# Design review: a minibinder against a Bacillota MORN repeat protein

Target, a MORN repeat protein from Bacillota (possibly one domain of it): MNYWAWGGKYVGRRSGDYLYSSDGNPLGVFYDDELYDFSGKYIGEIRNRNRIIVNKSHKNKRKSGRCKPCGKCGLSYCDYVGYAMLCGYEDFNLE

Starting design, an 83-residue helical minibinder: QSFKNQQLHTEKDKSEIGKQFQEALQKYGGEDDKAIDAYFKAMDEYDAEGGKNRERFMRRIQRILNRYERRVERRRARAAASQ

In silico complex, binder last:
Amino acid sequence: MNYWAWGGKYVGRRSGDYLYSSDGNPLGVFYDDELYDFSGKYIGEIRNRNRIIVNKSHKNKRKSGRCKPCGKCGLSYCDYVGYAMLCGYEDFNLE
Amino acid sequence: QSFKNQQLHTEKDKSEIGKQFQEALQKYGGEDDKAIDAYFKAMDEYDAEGGKNRERFMRRIQRILNRYERRVERRRARAAASQ
Repeated sequence: MNYWAWGGKYVGRRSGDYLYSSDGNPLGVFYDDELYDFSGKYIGEIRNRNRIIVNKSHKNKRKSGRCKPCGKCGLSYCDYVGYAMLCGYEDFNLE
Repeated sequence: QSFKNQQLHTEKDKSEIGKQFQEALQKYGGEDDKAIDAYFKAMDEYDAEGGKNRERFMRRIQRILNRYERRVERRRARAAASQ
């Protein structure tokens, strides 16, 4: 399944529990609708089926760290239109 | 082909209506967890319907804003009465 940021930028695809970038690099791990990096830090959550947004009040959430899986072949899609940002939230950024 | 165009139309509707929602919310300070949670649910339901019932989506958004405005007015009235 493919994911876009709340602001519309293409992020990547889910395979198993992992999110992969358009270059095929693993970005993080899904726990239900929440996304964590491999050190176990909250980095966002899913809203509106396929959009990733950051809830500022959840930034302190943590999980156990995980080893990165192997990379995959790249696959990219066009950006979507962005949505207006909501108070208490910020857009998802790949850094 | 036709379903891809429908998805793009649905995304445009959510962007436009969402902007109206955010602008209306901002008039009263913009922070209300109940209104924002209800907004997320309305978007999910519009997507689940395949973007076919724009009027229902807009009515749900207007209902959310009406309830939000009433909550803010009650808070302001209570604050004024406490002074």

The site centered on the target's loop from Tyr80 to Tyr89, flanked by Trp6, Asn48 and the strand residues Arg47 and Arg51. The binder's first helix ran along this loop, while its second brought Tyr39, Phe40 and Met43 to the surface. All structures and effects described here came from computation, and none was measured experimentally.

Each round made several swaps in the best design so far, the incumbent, and was judged against it. Swapped residues always belong to the binder, and the residues they touch belong to the target.

## Round 1: Glu11Asp, Lys12Glu, Lys14Leu

Glu11 formed a salt bridge with the target's Arg51, hydrogen-bonded to Tyr83 and rested against Tyr80. Lys12 grazed Val81, while Lys14 lay against Asn48 and Tyr83 and hydrogen-bonded to both. The swaps were predicted to be strongly deleterious, and no reliable complex emerged. Aspartate has less reach than glutamate and leucine cannot donate a side-chain hydrogen bond, so both links to Tyr83 may have failed.

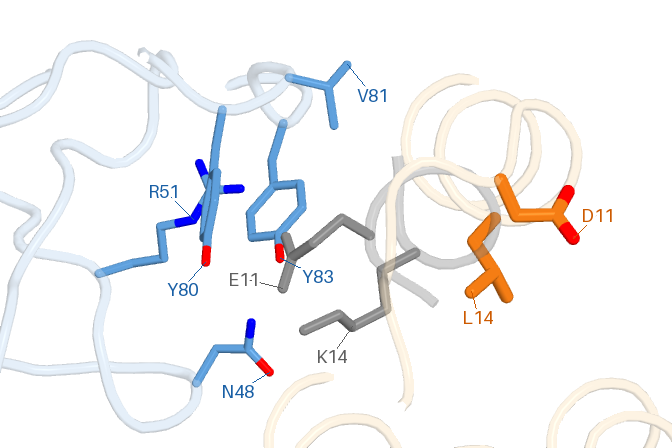
Glu11Asp and Lys14Leu overlaid on the earlier pose near target Asn48, Arg51 and Tyr83, with old side chains gray, new ones orange and target residues blue. Each close-up shows one of several predicted models, with close polar atoms joined by dashes; the description keeps to bonds found in a majority of the models.

## Round 2: Gly18Ser, Leu25Glu

Gly18 only brushed the target's Ala84, and Leu25 had no lasting contact. This pair was predicted to strengthen binding and became the incumbent. Ser18 settled against Tyr83 and Ala84, Glu25 against Leu86 and Cys87. They hydrogen-bonded to the backbone of Ala84 and Cys87 respectively, and the binder's Gln22 gained a bond to the Met85 backbone. Satisfying the loop's exposed main chain probably helped, though neither swap could be credited alone.

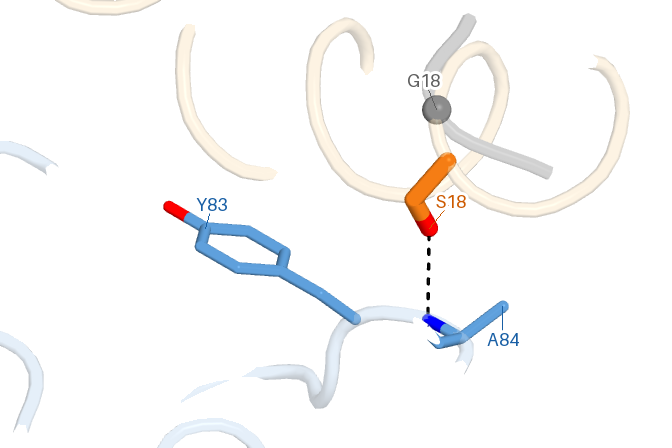
Gly18Ser beside target Tyr83 and Ala84.

## Round 3: Ser15Glu, Glu31Trp, Tyr39Phe

Ser15 touched the target's Val81 and hydrogen-bonded to the Gly82 backbone. Glu31, in a binder loop, lay against Cys87 and Gly88, and Tyr39 met Leu86. The result was computed to be highly unfavorable, with no dependable pose. Larger residues at 15 and 31 may have crowded the target loop, although the lost tyrosine hydroxyl could also have mattered.

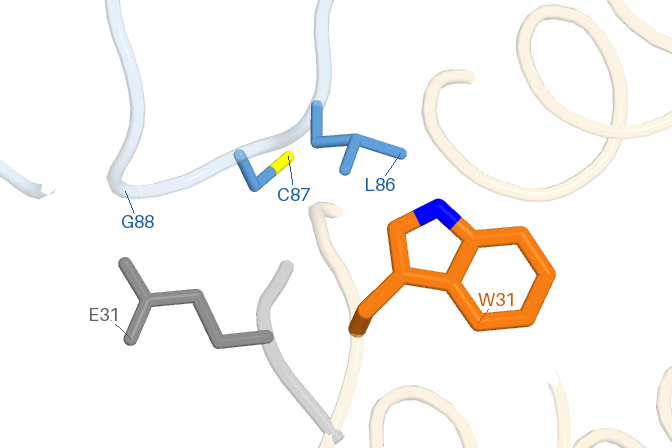
Glu31Trp overlaid on the earlier pose near target Leu86, Cys87 and Gly88.

## Round 4: Glu11Asp, Glu25Asn

Glu11 linked the target's Arg51 and Tyr83, while Glu25 reached Leu86 and the Cys87 backbone. Together the swaps were predicted to weaken binding greatly, and the binder could not be placed with confidence. Both kept a polar tip but removed one methylene, suggesting that reach mattered at one or both positions.

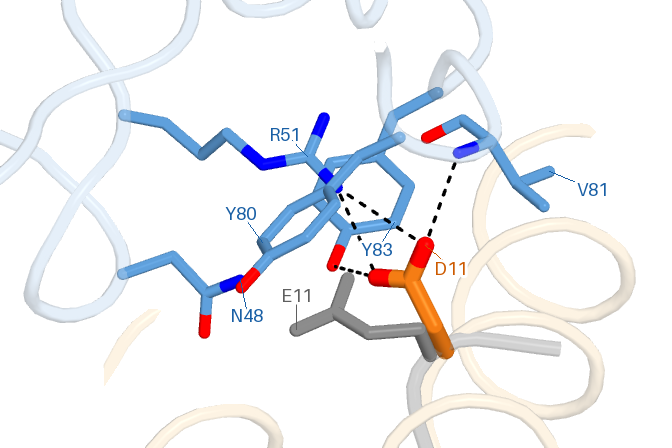
Glu11Asp near target Arg51, Tyr80 and Tyr83.

## Round 5: Lys14Phe, Phe21Ile, Asp47Pro

Lys14 bonded to the target's Asn48 and Tyr83, Phe21 leaned on Leu86, and the binder's Asp47 skimmed Asn48 and Arg49. A severely deleterious effect was predicted, and the binding mode became uncertain. Any of the three could have been responsible: phenylalanine lacks lysine's amine, isoleucine offers less surface to Leu86, and proline tends to disrupt helices.

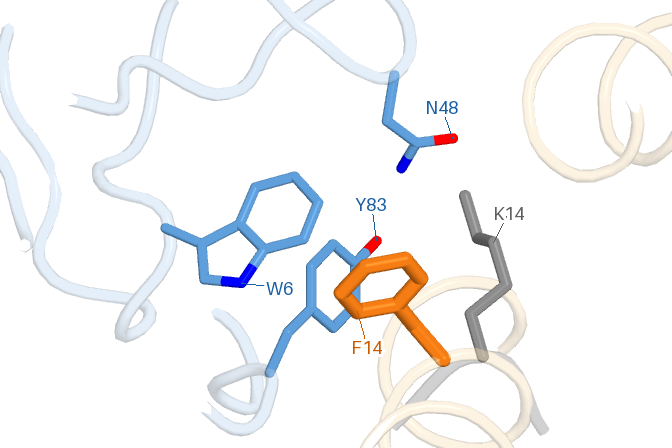
Lys14Phe overlaid on the earlier pose near target Trp6, Asn48 and Tyr83.

## Round 6: Glu11His, Ser18Tyr, Phe40Leu

Glu11 paired with the target's Arg51, and Ser18 bonded to the Ala84 backbone. Phe40 sat among Trp6, Arg47, Leu86 and Tyr89. The combination was computed to be very unfavorable and yielded no trustworthy complex. Histidine removed the negative charge, tyrosine probably overfilled serine's space, and leucine may have been too small to span Phe40's partners.

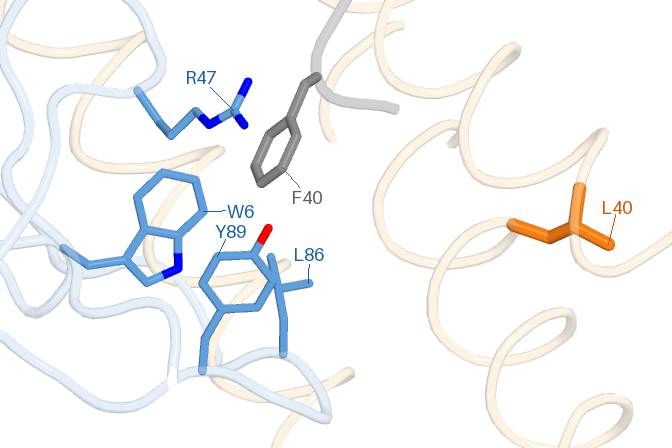
Phe40Leu overlaid on the earlier pose among target Trp6, Arg47, Leu86 and Tyr89.

## Round 7: Lys14Phe, Glu31Asp, Tyr39Asn

Lys14 engaged the target's Asn48 and Tyr83, Glu31 adjoined Cys87 and Gly88, and Tyr39 covered part of Leu86. Binding was predicted to weaken sharply, with no settled pose. Besides the loss of lysine's hydrogen bonds, trading an aromatic ring for a small amide plausibly left Leu86 less well covered.

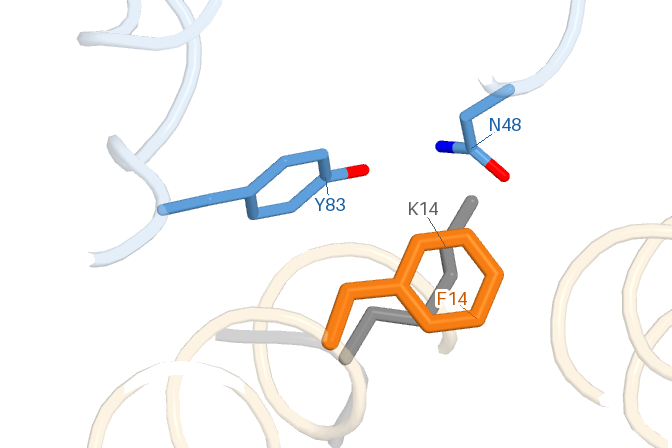
Lys14Phe overlaid on the earlier pose beside target Asn48 and Tyr83.

## Round 8: Lys14Gly, Ser15Ile

These neighbors flanked the target's Tyr83, with Lys14 bonding to it and to Asn48, and Ser15 meeting Val81 and the Gly82 backbone. The swaps were predicted to be markedly deleterious, and no credible arrangement was found. Glycine discarded the lysine side chain and may have loosened the helix, while branched isoleucine may have fitted poorly so near the loop.

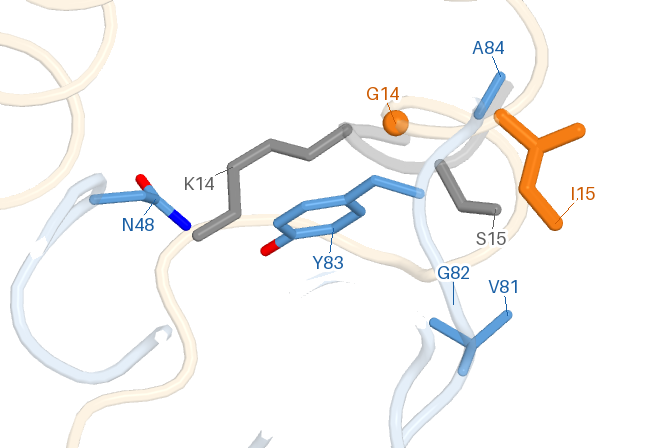
Lys14Gly and Ser15Ile overlaid on the earlier pose near target Asn48, Val81, Gly82 and Tyr83.

## Round 9: Glu11Leu, Glu31Arg

Glu11 held the target's Arg51 and Tyr83, and Glu31 rested against Cys87 and Gly88. The pair was computed to be strongly unfavorable, and the binder shifted on the target. Arg31 retained the same neighbors, but Leu11 touched only Tyr80. Hydrophobic contact apparently could not replace the salt bridge and hydrogen bond, though the charge reversal at 31 may have contributed.

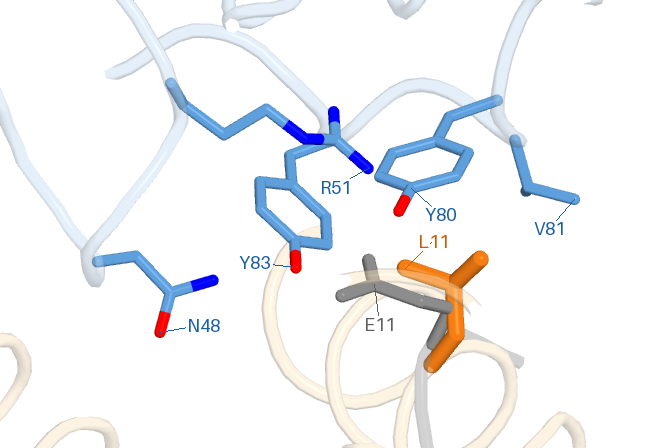
Glu11Leu near target Arg51, Tyr80 and Tyr83.

## Round 10: Lys14Arg, Ser18Ala

Lys14 hydrogen-bonded to the target's Asn48 and Tyr83, and Ser18 to the Ala84 backbone. These conservative swaps were predicted to weaken binding drastically, leaving the pose unresolved. Alanine removed the bonding hydroxyl, and arginine's broad guanidinium may not have fitted where lysine's amine did. Either could explain the result.

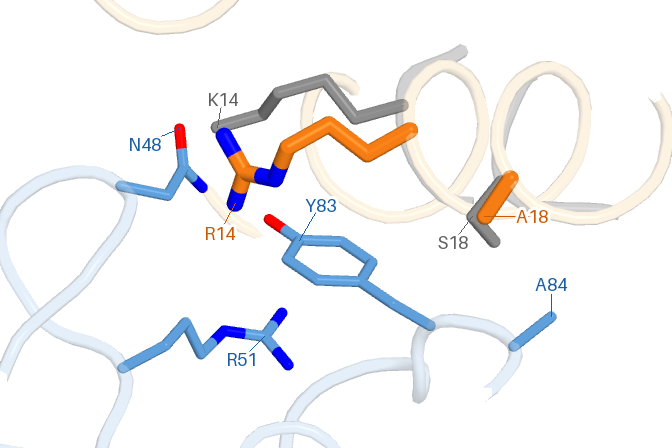
Ser18Ala and Lys14Arg overlaid on the earlier pose near target Asn48, Arg51, Tyr83 and Ala84.

## Round 11: Ser15Glu, Glu25Leu

Ser15 and Glu25 hydrogen-bonded to the target's backbone at Gly82 and Cys87 respectively, and also touched Val81 and Leu86. The prediction was strongly deleterious. Glu15 still met Val81, but Leu25 merely grazed Leu86, and both backbone bonds disappeared. That loss, or the awkwardness of a long acid beside Val81, probably accounted for the decline.

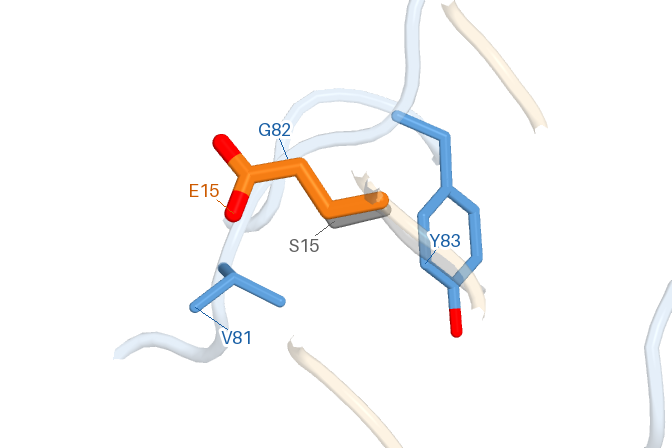
Ser15Glu beside target Val81, Gly82 and Tyr83.

## Round 12: Phe3Pro, Lys12Arg, Glu31Gly

Phe3 had no persistent target contact, Lys12 brushed Val81, and Glu31 lay against Cys87 and Gly88. The set was computed to be favorable and was carried forward. Pro3 remained off the interface, Arg12 still brushed Val81, and Gly31 kept only a light touch on Cys87. These contacts did not explain the gain, although glycine may have eased the binder's loop.

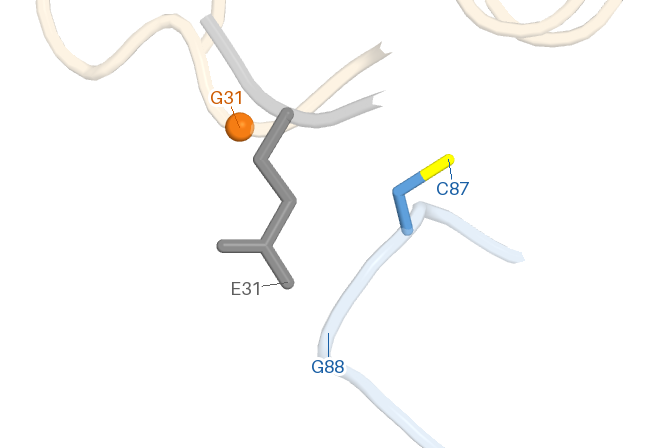
Glu31Gly beside target Cys87 and Gly88.

## Round 13: Lys14Arg, Ser15Ala, Gly30Ser

Lys14 bonded to the target's Asn48 and Tyr83, Ser15 bonded to the Gly82 backbone, and Gly30 lightly touched Cys87. Much weaker binding was predicted, without a convincing pose. Arginine at 14 had also featured in round 10, making it a natural suspect, but neither companion swap could be excluded here.

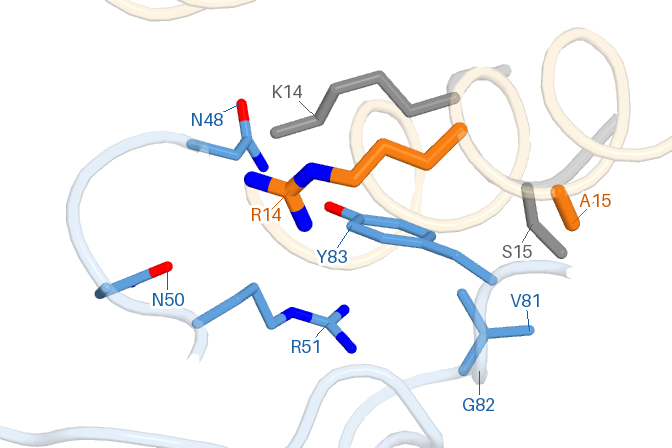
Lys14Arg and Ser15Ala overlaid on the earlier pose near target Asn48, Val81, Gly82 and Tyr83.

## Round 14: Lys19Glu, Gln20Leu, Glu25Gln

Lys19 skimmed the target's Ala84, Gln20 made no regular contact, and Glu25 met Leu86 and Cys87. The swaps were predicted to be neutral, so the incumbent stayed. Positions 19 and 20 remained peripheral, while Gln25 preserved glutamate's contacts, including the Cys87 backbone bond. Length and hydrogen bonding therefore seemed more important than charge at 25.

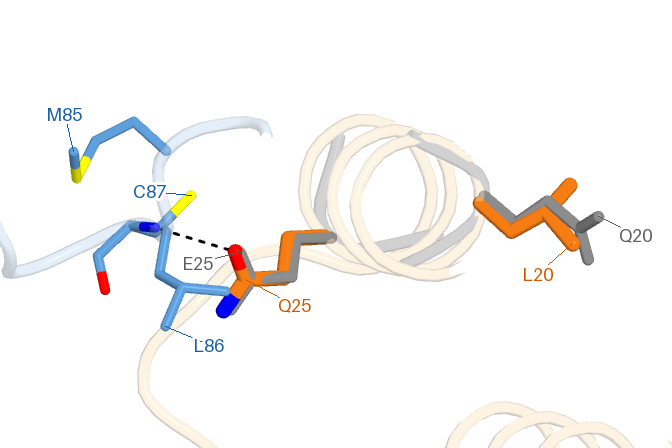
Glu25Gln and Gln20Leu with target Met85, Leu86 and Cys87.

## Round 15: Gln1His, Ser18Asn, Met43Phe

Gln1 made no stable target contact, Ser18 nestled against Tyr83 and Ala84, and Met43 also touched Tyr83. The trio was computed to be highly unfavorable, and its placement was unreliable. Asparagine is larger than serine and phenylalanine more rigid than methionine, so crowding around Tyr83 was a plausible cause.

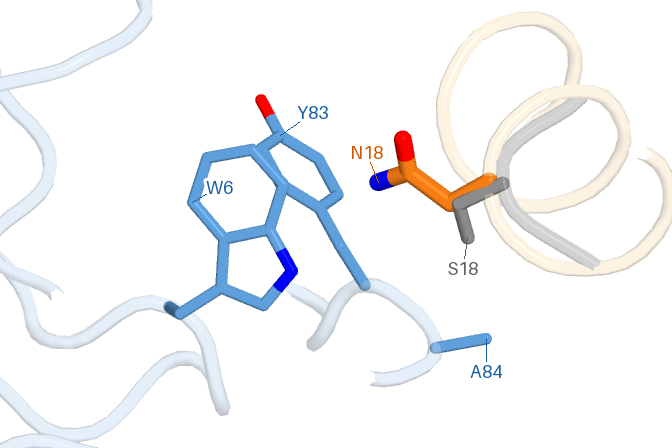
Ser18Asn overlaid on the earlier pose near target Trp6, Tyr83 and Ala84.

## Round 16: Asn5Glu, Ser15Ala, Met58Glu

Asn5 and the third helix's Met58 had no sustained target contact, whereas Ser15 touched Val81 and bonded to the Gly82 backbone. These swaps were predicted to be beneficial, giving a new incumbent. Ala15 kept the Val81 contact, both glutamates stayed off the interface, and the binder's Leu8 now met Tyr80. The Gly82 bond was evidently dispensable here. Alanine's small size and helix preference may have helped, but the distant swaps could share the credit.

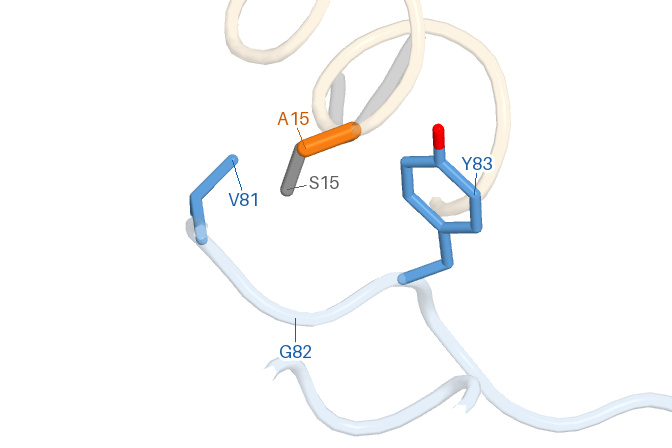
Ser15Ala beside target Val81, Gly82 and Tyr83.

## Round 17: Glu11Lys, Gln22Ala

Glu11 engaged the target's Arg51, Tyr80 and Tyr83, while Gln22 lay against Ala84 and bonded to the Met85 backbone. The change was predicted to be severely deleterious, and no well-defined complex formed in the model. Lysine probably turned attraction to Arg51 into repulsion, and alanine could not supply glutamine's hydrogen bond.

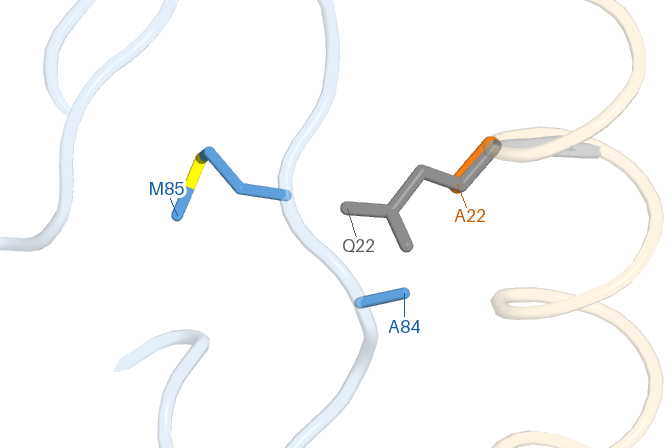
Gln22Ala overlaid on the earlier pose beside target Ala84 and Met85.

## Round 18: His9Met, Ala15Glu, Glu25Leu

His9 had no consistent target contact, Ala15 touched Val81, and Glu25 met Leu86 and bonded to the Cys87 backbone. The swaps were predicted to weaken binding. Met9 stayed clear of the target and Glu15 kept Val81, but Leu25 lost contact and the binder's Gln22 lost its Met85 bond. Lys14 regained a bond to Asn48 and Met43 reached Trp6, apparently without compensating. As in round 11, the effects of Glu15 and Leu25 could not be separated.

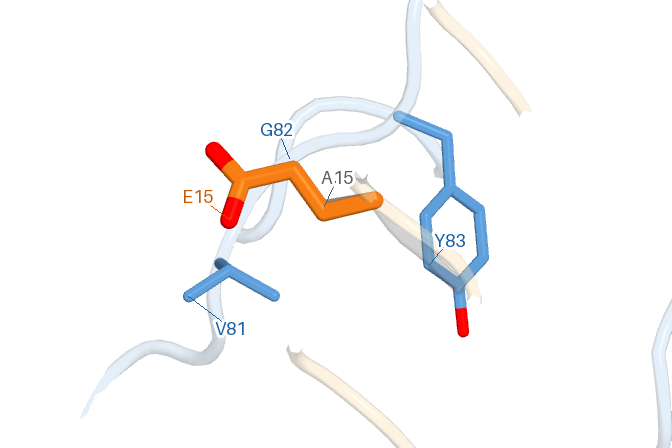
Ala15Glu beside target Val81, Gly82 and Tyr83.

## Round 19: Glu11Tyr, Glu25Leu

Glu11 tied the binder to the target's Arg51 and Tyr83, and Glu25 tied it to the Cys87 backbone. The outcome was computed to be very unfavorable, with no secure pose. Tyrosine cannot form the salt bridge, nor leucine the hydrogen bond, so the helix probably lost its hold at both ends of the loop.

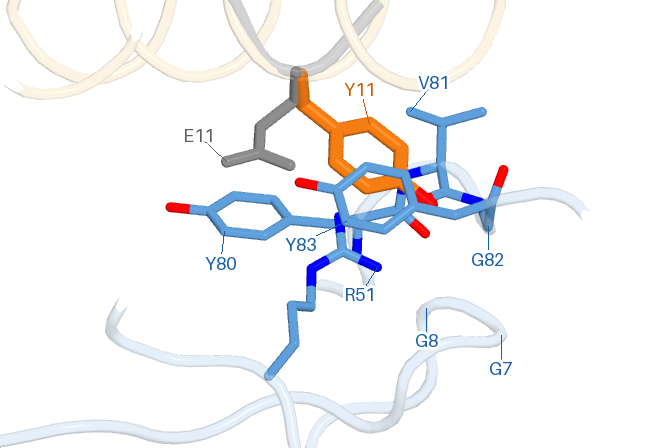
Glu11Tyr overlaid on the earlier pose near target Arg51, Tyr80 and Tyr83.

## The best design

The round 16 design was the best overall: QSPKEQQLHTERDKAEISKQFQEAEQKYGGGDDKAIDAYFKAMDEYDAEGGKNRERFERRIQRILNRYERRVERRRARAAASQ

It carried Gly18Ser and Leu25Glu from round 2, Phe3Pro, Lys12Arg and Glu31Gly from round 12, and Asn5Glu, Ser15Ala and Met58Glu from round 16. It was predicted to bind far better than the start, with a confidently modelled interface that included a salt bridge from the binder's Asp47 to the target's Arg49.

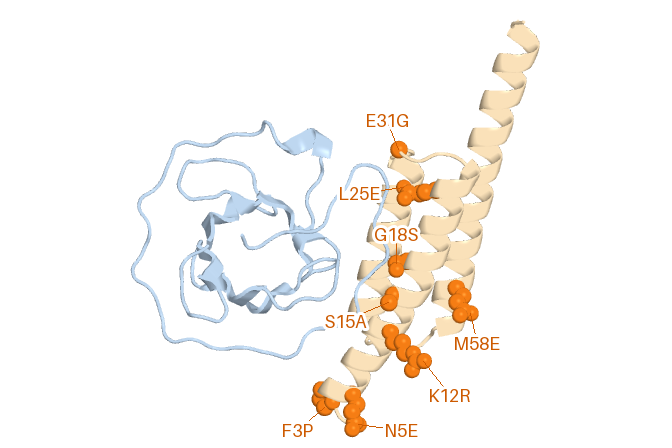
The final complex, with the target pale blue, the binder pale orange and side chains that differ from the start as orange spheres.

## What this target wants from a binder

The predictions favored a helix that followed the target's loop with precisely sized polar side chains. Binder Glu11 paired with target Arg51 and bonded to Tyr83, which Lys14 also held. Every variant replacing either residue fared far worse, even with aspartate or arginine, although each contained other swaps too. Further along, the models favored serine at 18, glutamine at 22 and glutamate or glutamine at 25, bonding to the target's backbone at Ala84, Met85 and Cys87.

The preferred designs kept alanine at binder position 15, beside target Val81, and glycine at 31. They also retained Phe21, Tyr39 and Phe40 around target Leu86, with Phe40 reaching Trp6, Arg47 and Tyr89, and flexible Met43 against Asn48 and Tyr83. Evidence for these hydrophobic residues came from their contacts and a few combined swaps.

The predictions argued against bulk at 15 or 18, a short or hydrophobic side chain at 25, any replacement of Glu11 or Lys14, and less hydrophobic cover over the target's Leu86.